# Mutating a minibinder against an Hpt domain-containing protein

The target is an Hpt domain-containing protein from *Pararhodobacter zhoushanensis*.

Target sequence: MHNSNSTQTTWESPRDIPLVSPQDAVEAAIEELRPRYQIALGEYHKRLEGAFYALLRGAGSAEDLRDVVYIAHRIAGTAGNFGLDDLGQRAREVDEALGPIADAPKQALRHLGLVARLIAALSSTVNKKAS

Starting binder sequence: MERRLSPEELRREARRRYRHLSRRDFPELLREFYRYFRAFKSGRMSPDEFLELMMEIVEKIFETPDEESISKKFLGKIEKLFKDFFKWLRKRSR

Here is the predicted structure of the unmutated complex.
């Protein structure tokens, strides 16, 4: 038993105070998840683009539209945790506009501008390191 | 035109020119789309500024009273432009 560092509170003990705020614990968990979130955003980007083009051609199905709404809802609920507030805002706009009409692809056409803005925000995000 | 218009001036020009869009304007719209895309690629227009301009034009397209008359060829050219824009954004953000 040669830990004579008792006078030196071990570095880890004071730094590992069990009373770390819930906020600090959440922030640490988010940083561990960030790389996987970026991967998920890449997959969302691909799916949204495909659905967008189908809808633009007039060939979009209710399934395509539901996928757009699902993805928008997921991003709106998560992006802020990763400091991606603009992305989250674009996703909320899509979710709010298209959620009520998810089974009506023809009605979605007038909201394609919102979907394009979300895709552009994803395009600007998926190949960046988080800042 | 080589005059350097600000993104806001380009938006006001588009609003004025296409206040009442019709099928006869679609060839001109395609030329304007490529003009704006070149400005974006050259760095004279930011991604956000280009997107705002494109969104205004897309909204005008779908406000056209007879959307069944929008040709698949025209929509295909719009689709290609968006594909190129998103691809360019991904490459620039590295």
């Amino acid at each position: 038993m040669h830990n004579s560092n008792s006078t030196q509170t071990t570095w880890e003990s004071p730094r590992d105070i069990p009373l770390v705020s819930p906020q600090d614990a959440v922030e640490a968990a988010i940083e561990e998840l960030r790389p996987r979130y970026q991967i998920a955003l890449g997959e969302y980007h691909k799916r949204l683009e495909g659905a967008f083009y189908a809808l633009l051609r007039g060939a979009g199905s209710a399934e395509d539209l539901r996928d757009v709404v699902y993805i928008a809802h997921r991003i709106a609920g998560t992006a802020g945790n990763f400091g991606l507030d603009d992305l989250g805002q674009r996703a909320r706009e899509v979710d709010e506009a298209l959620g009520p009409i998810a089974d009506a692809p023809k009605q979605a056409l007038r909201h394609l501008g919102l979907v394009a803005r979300l895709i552009a925000a994803l395009s600007s995000t998926v190949n960046k390191k988080a800042s | 035109m080589e005059r350097r218009l600000s993104p806001e001036e380009l938006r006001r020009e588009a609003r004025r020119r296409y206040r009442h869009l019709s099928r006869r304007d679609f060839p001109e719209l395609l030329r304007e789309f490529y003009r704006y895309f070149r400005a974006f690629k050259s760095g004279r227009m930011s991604p956000d500024e280009f997107l705002e301009l494109m969104m205004e034009i897309v909204e005008k397209i779908f406000e056209t009273p007879d959307e069944e008359s929008i040709s698949k060829k025209f929509l295909g050219k719009i689709e290609k432009l968006f594909k190129d824009f998103f691809k360019w954004l991904r490459k620039r953000s590295r």

All structures and binding outcomes here are computed predictions, with no affinity measurements behind them.

## Round 1

How does the starting binder respond to L51V in helix 3 with E79Y and F82L in helix 4?

Result: Predicted affinity is far lower, so the starting design remains the current lead. V51 keeps the contacts with target A116 and R117. Y79 lies against target Y53, L56 and R57 but cannot form glutamate's salt bridge to R57. The smaller L82 retains target F52 and loses A116. Either loss could contribute.

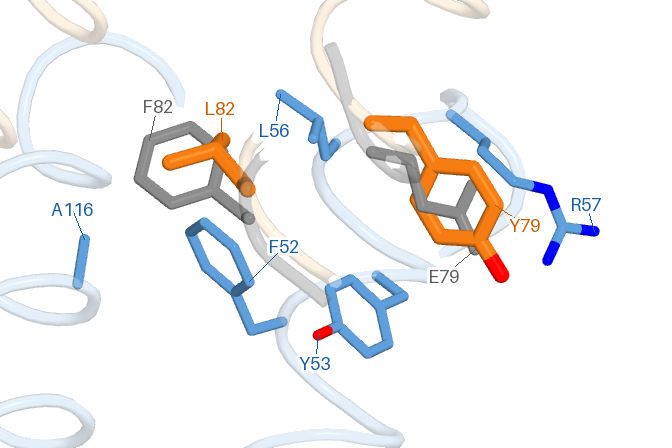
E79Y and F82L near target F52, Y53, R57 and A116, with old side chains gray, new ones orange and target residues blue. Here and below, any dashes link polar atoms that lie close in one sampled model; the discussion ignores those that don't recur across predictions.

## Round 2

What follows from L75G and F82N in helix 4, plus R94Q at the binder's tail?

Result: The calculation strongly disfavors the set, and it is dropped. F82 had rested on target F52 and A116, L75 had grazed target L56, and R94 had met target N127. The variant cannot be placed reliably, but polar asparagine is plausibly a poor substitute for a ring on that nonpolar patch.

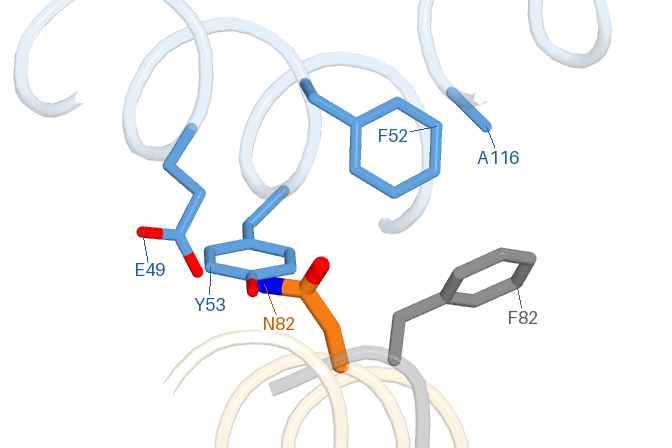
F82N overlaid on the current lead's pose, near target F52, Y53 and A116.

## Round 3

How does helix 4 take F82R, F86A and L89K?

Result: This variant is far inferior by the score and is discarded. The original hydrophobic side chains covered a target surface including F52, A116, I119 and A120. No dependable complex emerges, probably because the mutations bring charges to that surface while stripping away both rings.

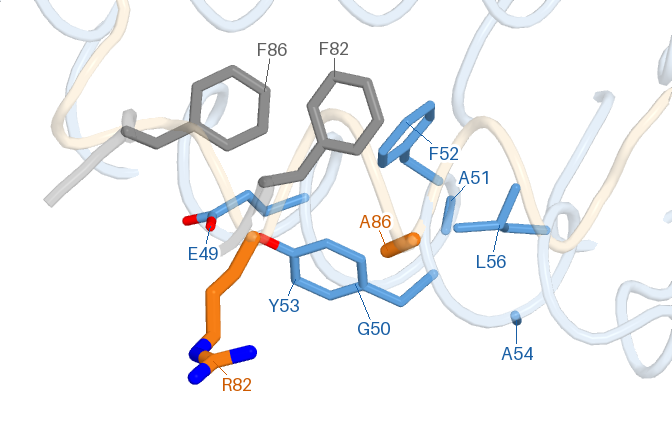
F86A and F82R superimposed on the current lead's pose, beside target E49, F52, Y53 and L56.

## Round 4

What happens with F62Y in helix 3 and F86R in helix 4?

Result: Modelled affinity is much lower, and neither mutation is kept. F62 had contacted target L56, L109 and L112, while F86 spanned target E49, F52, A116, I119 and A120. Both mutations add polarity at largely nonpolar sites, which may be why the binding arrangement becomes uncertain.

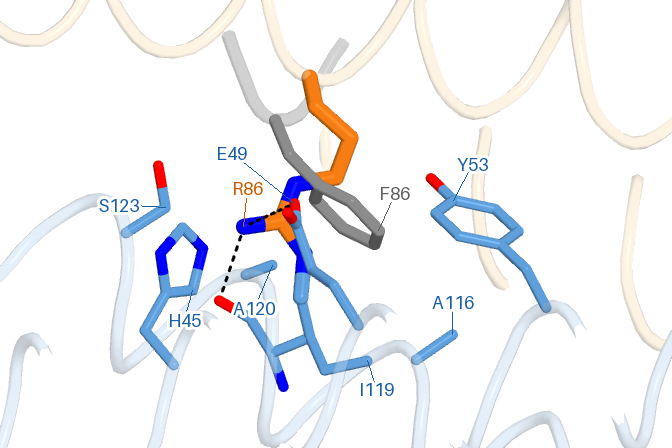
F86R among target E49, Y53, A116, I119 and A120.

## Round 5

What is the effect of E67Y in a binder loop and R90K in helix 4?

Result: Predicted affinity is about the same, so the current lead stays. Y67 only brushes target K106, where glutamate had no steady partner. K90 preserves arginine's charge and its contacts with target H45 and S123, consistent with a conservative swap.

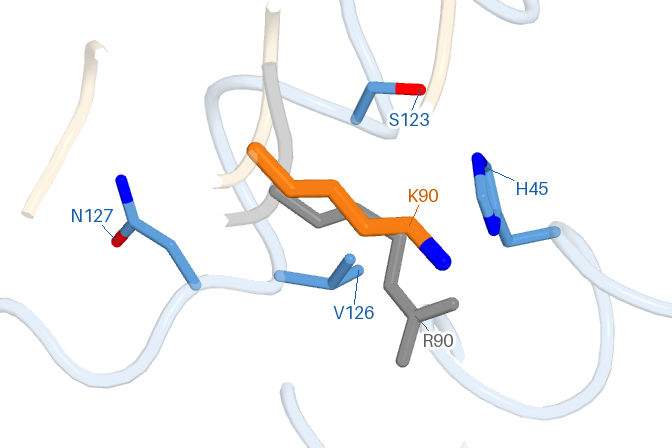
Binder R90K beside target H45, S123, V126 and N127.

## Round 6

How do L51E, E79Q and F86L fare together?

Result: They are heavily disfavored by the calculation and set aside. With no trustworthy pose, only the old contacts offer clues. L51 had packed against target A116 and R117, and E79 had paired with target R57. Leucine keeps position 86 hydrophobic but may fill phenylalanine's broad site poorly.

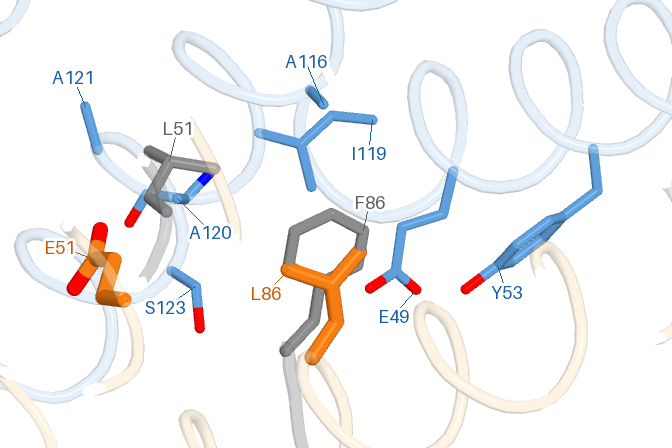
F86L and L51E with target E49, Y53, A116, I119 and A120.

## Round 7

Where do F82Y, F86D and R94I leave the binder?

Result: It ends up far inferior by the score, and the current lead stands. The new contacts are unresolved. Aspartate puts a negative charge where F86 met target F52, I119 and the acidic E49, a likely penalty, although the added hydroxyl at 82 and the altered tail may also matter.

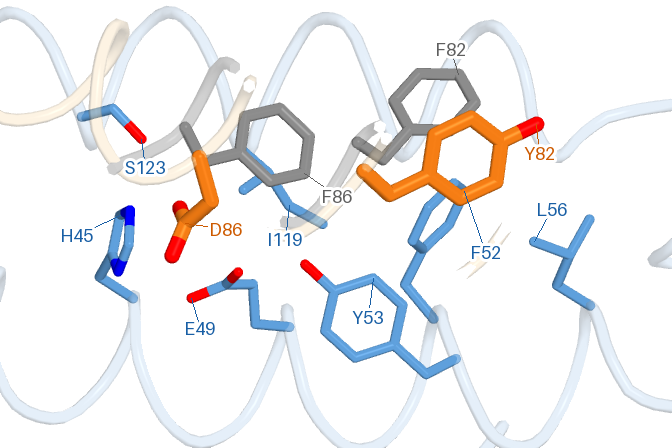
F86D and F82Y laid over the current lead's pose, near target E49, F52, Y53 and I119.

## Round 8

What do L75K and R90M, toward opposite ends of helix 4, do?

Result: Predicted affinity is higher, and this becomes the current lead. Where L75 grazed target L56, K75 hydrogen-bonds to the backbone of target R57. M90 keeps target S123, trades H45 for the nonpolar V126, and makes a backbone hydrogen bond to N127. Binder M55 also gains target F52. Either mutation could account for the gain.

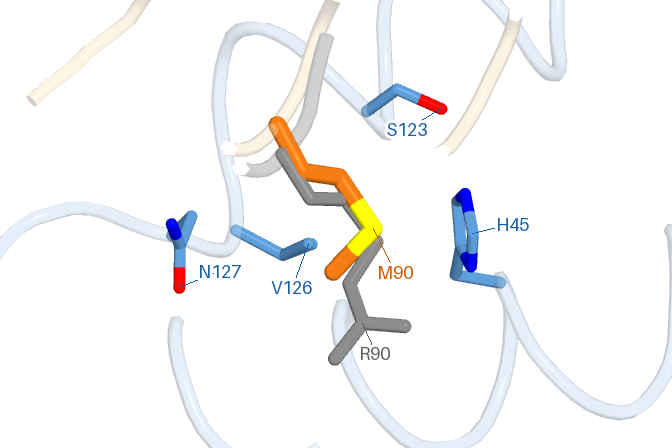
Binder R90M next to target H45, S123, V126 and N127.

## Round 9

How does this new lead respond to L51Q, E67Q and K75F?

Result: The calculation strongly disfavors them, and none is retained. Q51 still meets target A116 and R117, though with a more polar side chain, and position 67 stays unengaged. F75 lies on target L56 and R57 without lysine's hydrogen bond. Binder D48 loses its salt bridge to target R117, and binder M90 its hydrogen bond to target N127. These lost polar links may explain the drop.

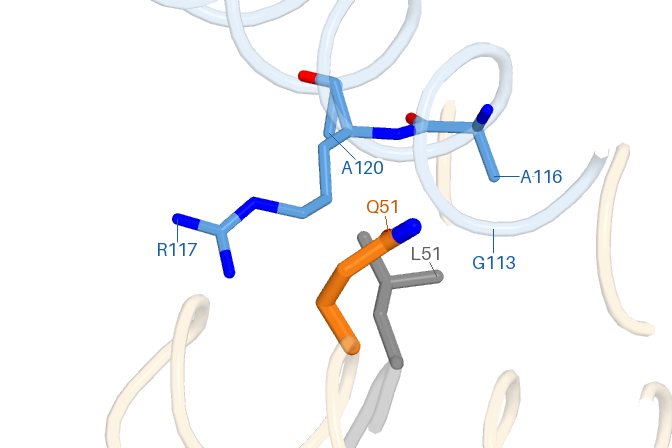
L51Q facing target G113, A116, R117 and A120.

## Round 10

What comes of pairing V58F in helix 3 with E79Y?

Result: Computed affinity is far lower, so the pair is dropped. F58 packs against target L56, which valine only skimmed. Y79 also settles on L56, giving up target Y53 and the salt bridge to R57, while binder M55 loses target F52. Extra aromatic packing apparently does not repay those losses.

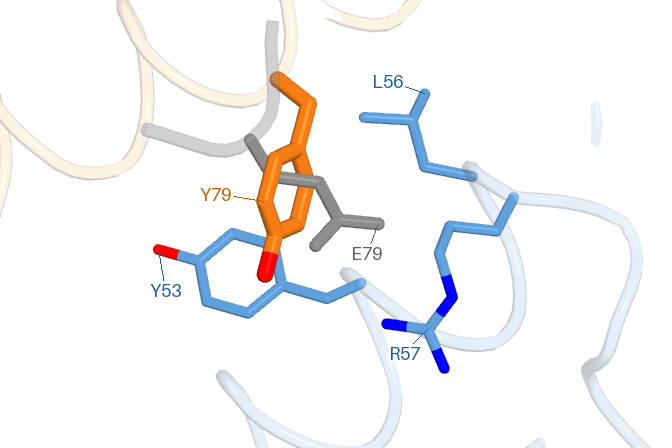
E79Y alongside target Y53, L56 and R57.

## Round 11

How does helix 4 fare with E79A, F86K and K91E?

Result: By the score it is far inferior, and the current lead is unchanged. No reliable pose is found. Alanine cannot bridge to target R57 as E79 did, and lysine brings charge to the site F86 occupied by target F52, I119 and A120. K91 had only marginal contact with target N127.

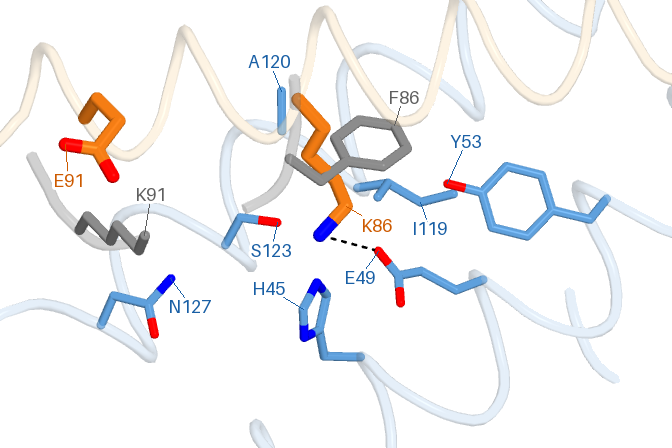
F86K and K91E with target E49, I119, A120 and N127.

## Round 12

What changes with K83L and M90Q, both in helix 4?

Result: Predicted affinity falls sharply, and both are discarded. K83 had packed against target Y53 and made a backbone hydrogen bond to it, whereas L83 merely brushes target E49 and Y53. Q90 keeps target S123 but loses V126 and N127. The helix seems to loosen at both sites.

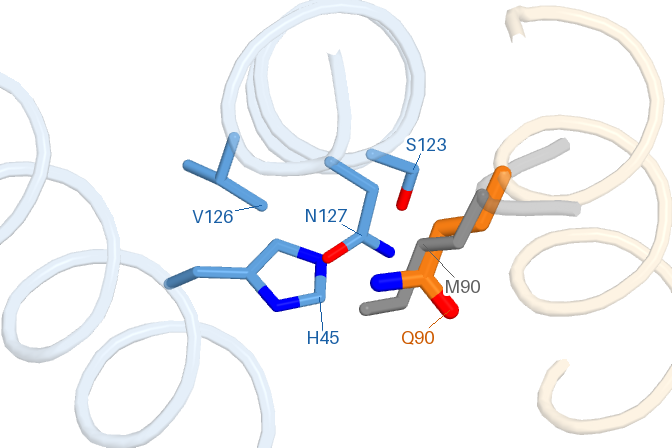
M90Q near target H45, S123, V126 and N127.

## Round 13

What is the outcome of E59K in helix 3 combined with E79Q and K91A?

Result: The calculation rates it about level with the current lead, which stays. K59 loses glutamate's contacts with target R110 and G113, and A91 leaves target N127. Q79 still rests on target Y53 and replaces the salt bridge to R57 with a hydrogen bond, suggesting that a neutral polar side chain of similar length can serve here.

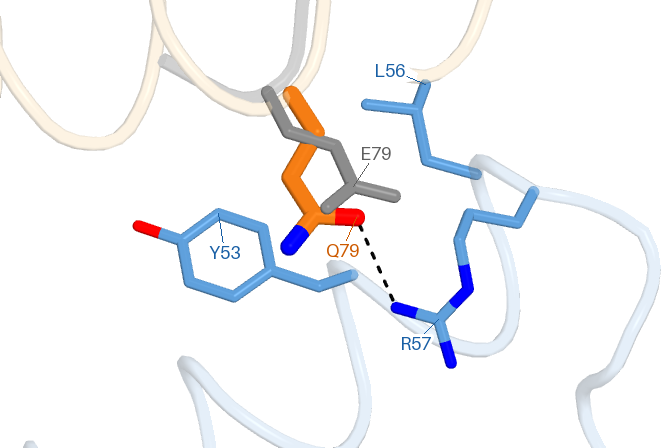
E79Q beside target Y53, L56 and R57.

## Round 14

How do M55E in helix 3, E79R and R94A affect the binder?

Result: Expected affinity is much lower, and the set is rejected. M55 had nestled against target F52, L112, G113 and A116, an unlikely home for a carboxylate. Arginine at 79 could repel target R57, while R94 had little contact to lose. These remain inferences, since the variant has no dependable placement.

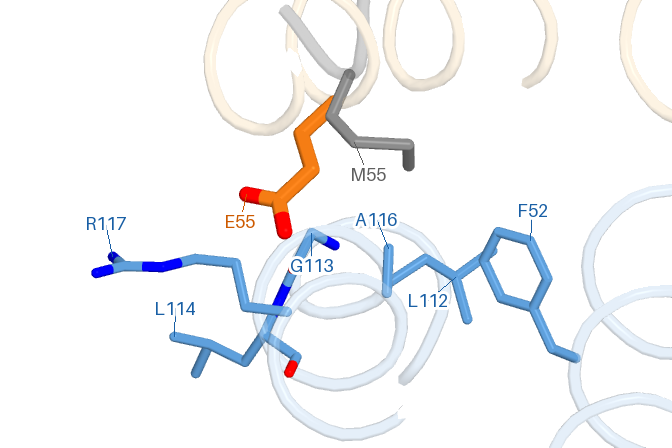
M55E overlaid on the current lead's pose, among target F52, L112, G113 and A116.

## Round 15

What happens when helix 4 carries E79D, F82Q and L89V?

Result: The calculation strongly disfavors this variant, and it is not kept. Its pose is uncertain. Glutamine replaces the ring that lay on target F52 and L56. The other mutations preserve chemistry but shorten the reach, from 79 toward target R57 and from 89 toward target A120 and S123, so each could contribute.

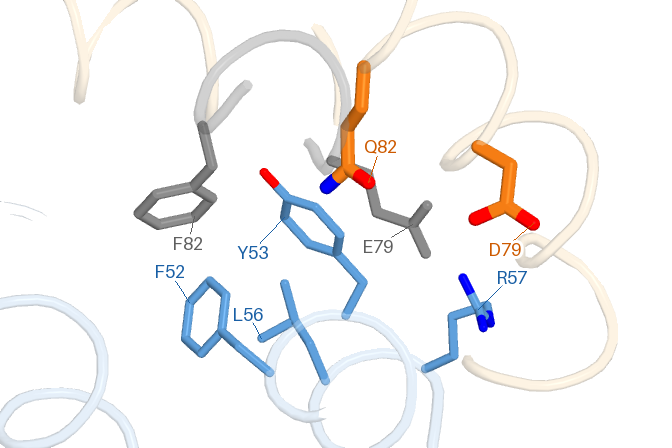
F82Q and E79D superimposed on the current lead's pose, by target F52, Y53, L56 and R57.

## Round 16

How do V58M and F86I compare with the current lead?

Result: They are far inferior by the score and are dropped. V58 had only grazed target L56, while F86 covered target E49, F52, I119 and A120. Both replacements are hydrophobic, yet no convincing complex forms. Position 86 may need the ring's size and flat shape, though V58M cannot be excluded as a cause.

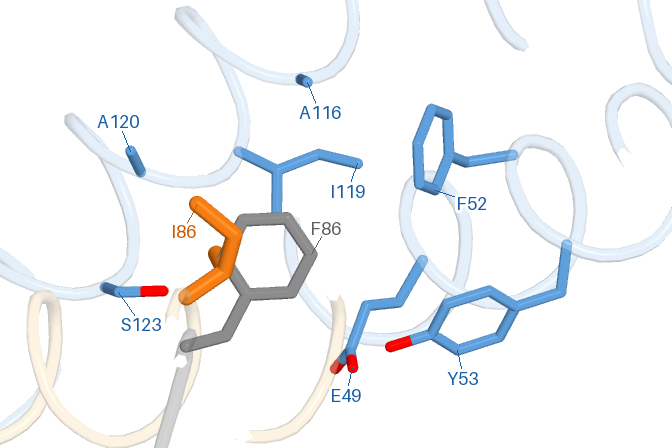
F86I laid over the current lead's pose, near target E49, F52, I119 and A120.

## Round 17

What follows from L51I in helix 3 with G76D and L89I in helix 4?

Result: The calculation favors this set, making it the current lead. I51 adds target G113 to A116 and R117, and I89 adds target S124 to A120 and S123. D76 forms a salt bridge to target R57 where glycine had no steady contact. These additions appear to outweigh losses elsewhere, including binder K83's hydrogen bond to target Y53, but no single mutation can be credited.

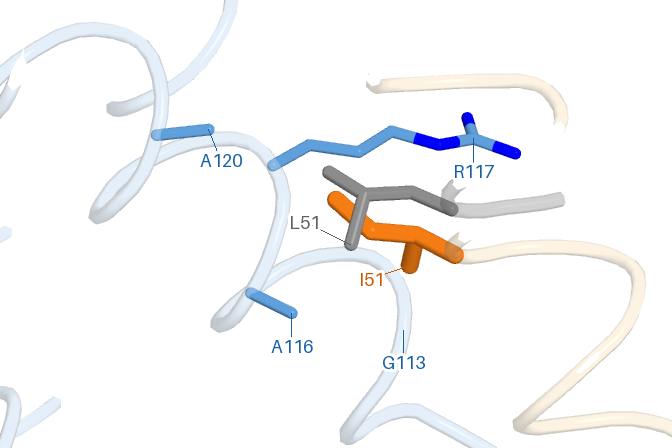
L51I facing target G113, A116, R117 and A120.

## Round 18

How does that design respond to E59I and I61V in helix 3, together with K75L?

Result: Predicted affinity is higher, and all three are kept. Position 59 moves from target R110 to L109, a natural partner for isoleucine. L75 still packs against target R57 and hydrogen-bonds to it through the backbone, so lysine is apparently not required. Binder F62 also gains R57. Position 61 has no steady target contact before or after, so contacts do not explain any part it plays.

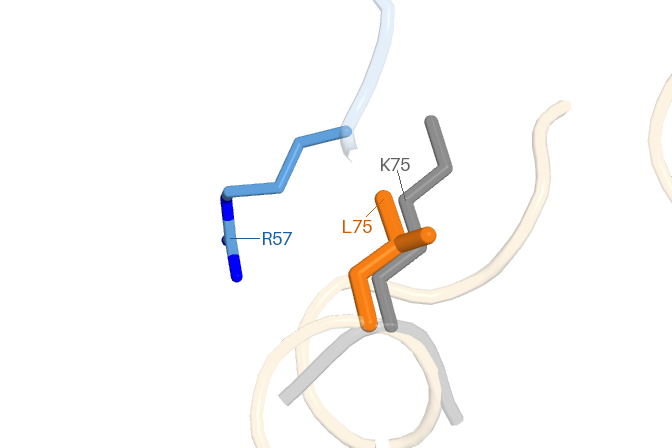
K75L next to target R57.

## What the predictions favor

The best design comes from round 18 and is far superior to the start by the score. It carries L51I, E59I, I61V, G76D, L89I and R90M, with position 75 back at leucine.

Final binder sequence: MERRLSPEELRREARRRYRHLSRRDFPELLREFYRYFRAFKSGRMSPDEFIELMMEIVIKVFETPDEESISKKFLDKIEKLFKDFFKWIMKRSR

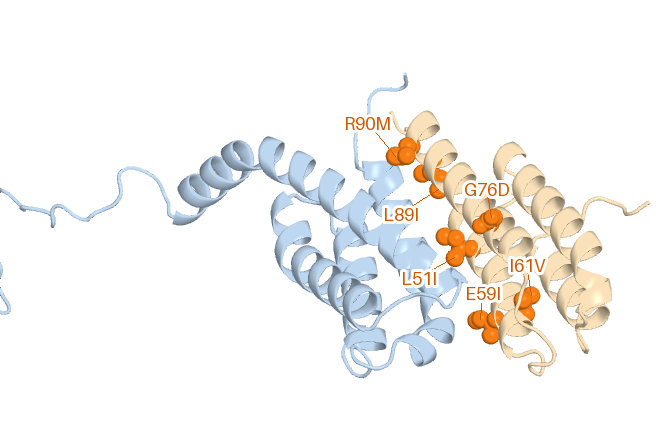
The whole final complex, with the target pale blue, the binder pale orange and side chains that differ from the start as orange spheres.

The predictions favor a hydrophobic face built from binder helices 3 and 4. At its center, F82 lies on target F52 and L56, and F86 spreads across target E49, F52, Y53, A116, I119 and A120. Every variant replacing either ring is strongly disfavored, though always alongside other mutations. Nonpolar side chains suit the surrounding positions too: I51 and M55 near target G113, I59 and F62 on target L109, and I89 and M90 by target S123.

Around that face, the favored design meets target arginines with acids. Binder D76 and E79 pair with target R57, binder E63 with target R110, and binder D48 with target R90 and R117. Glutamine appears tolerable at 79, and K83 is best left against target Y53. The predictions argue against polar or charged residues at 51, 55, 82 and 86, smaller aliphatic substitutes for the central rings, and aromatic side chains at 75 or 79 that give up a polar link to target R57.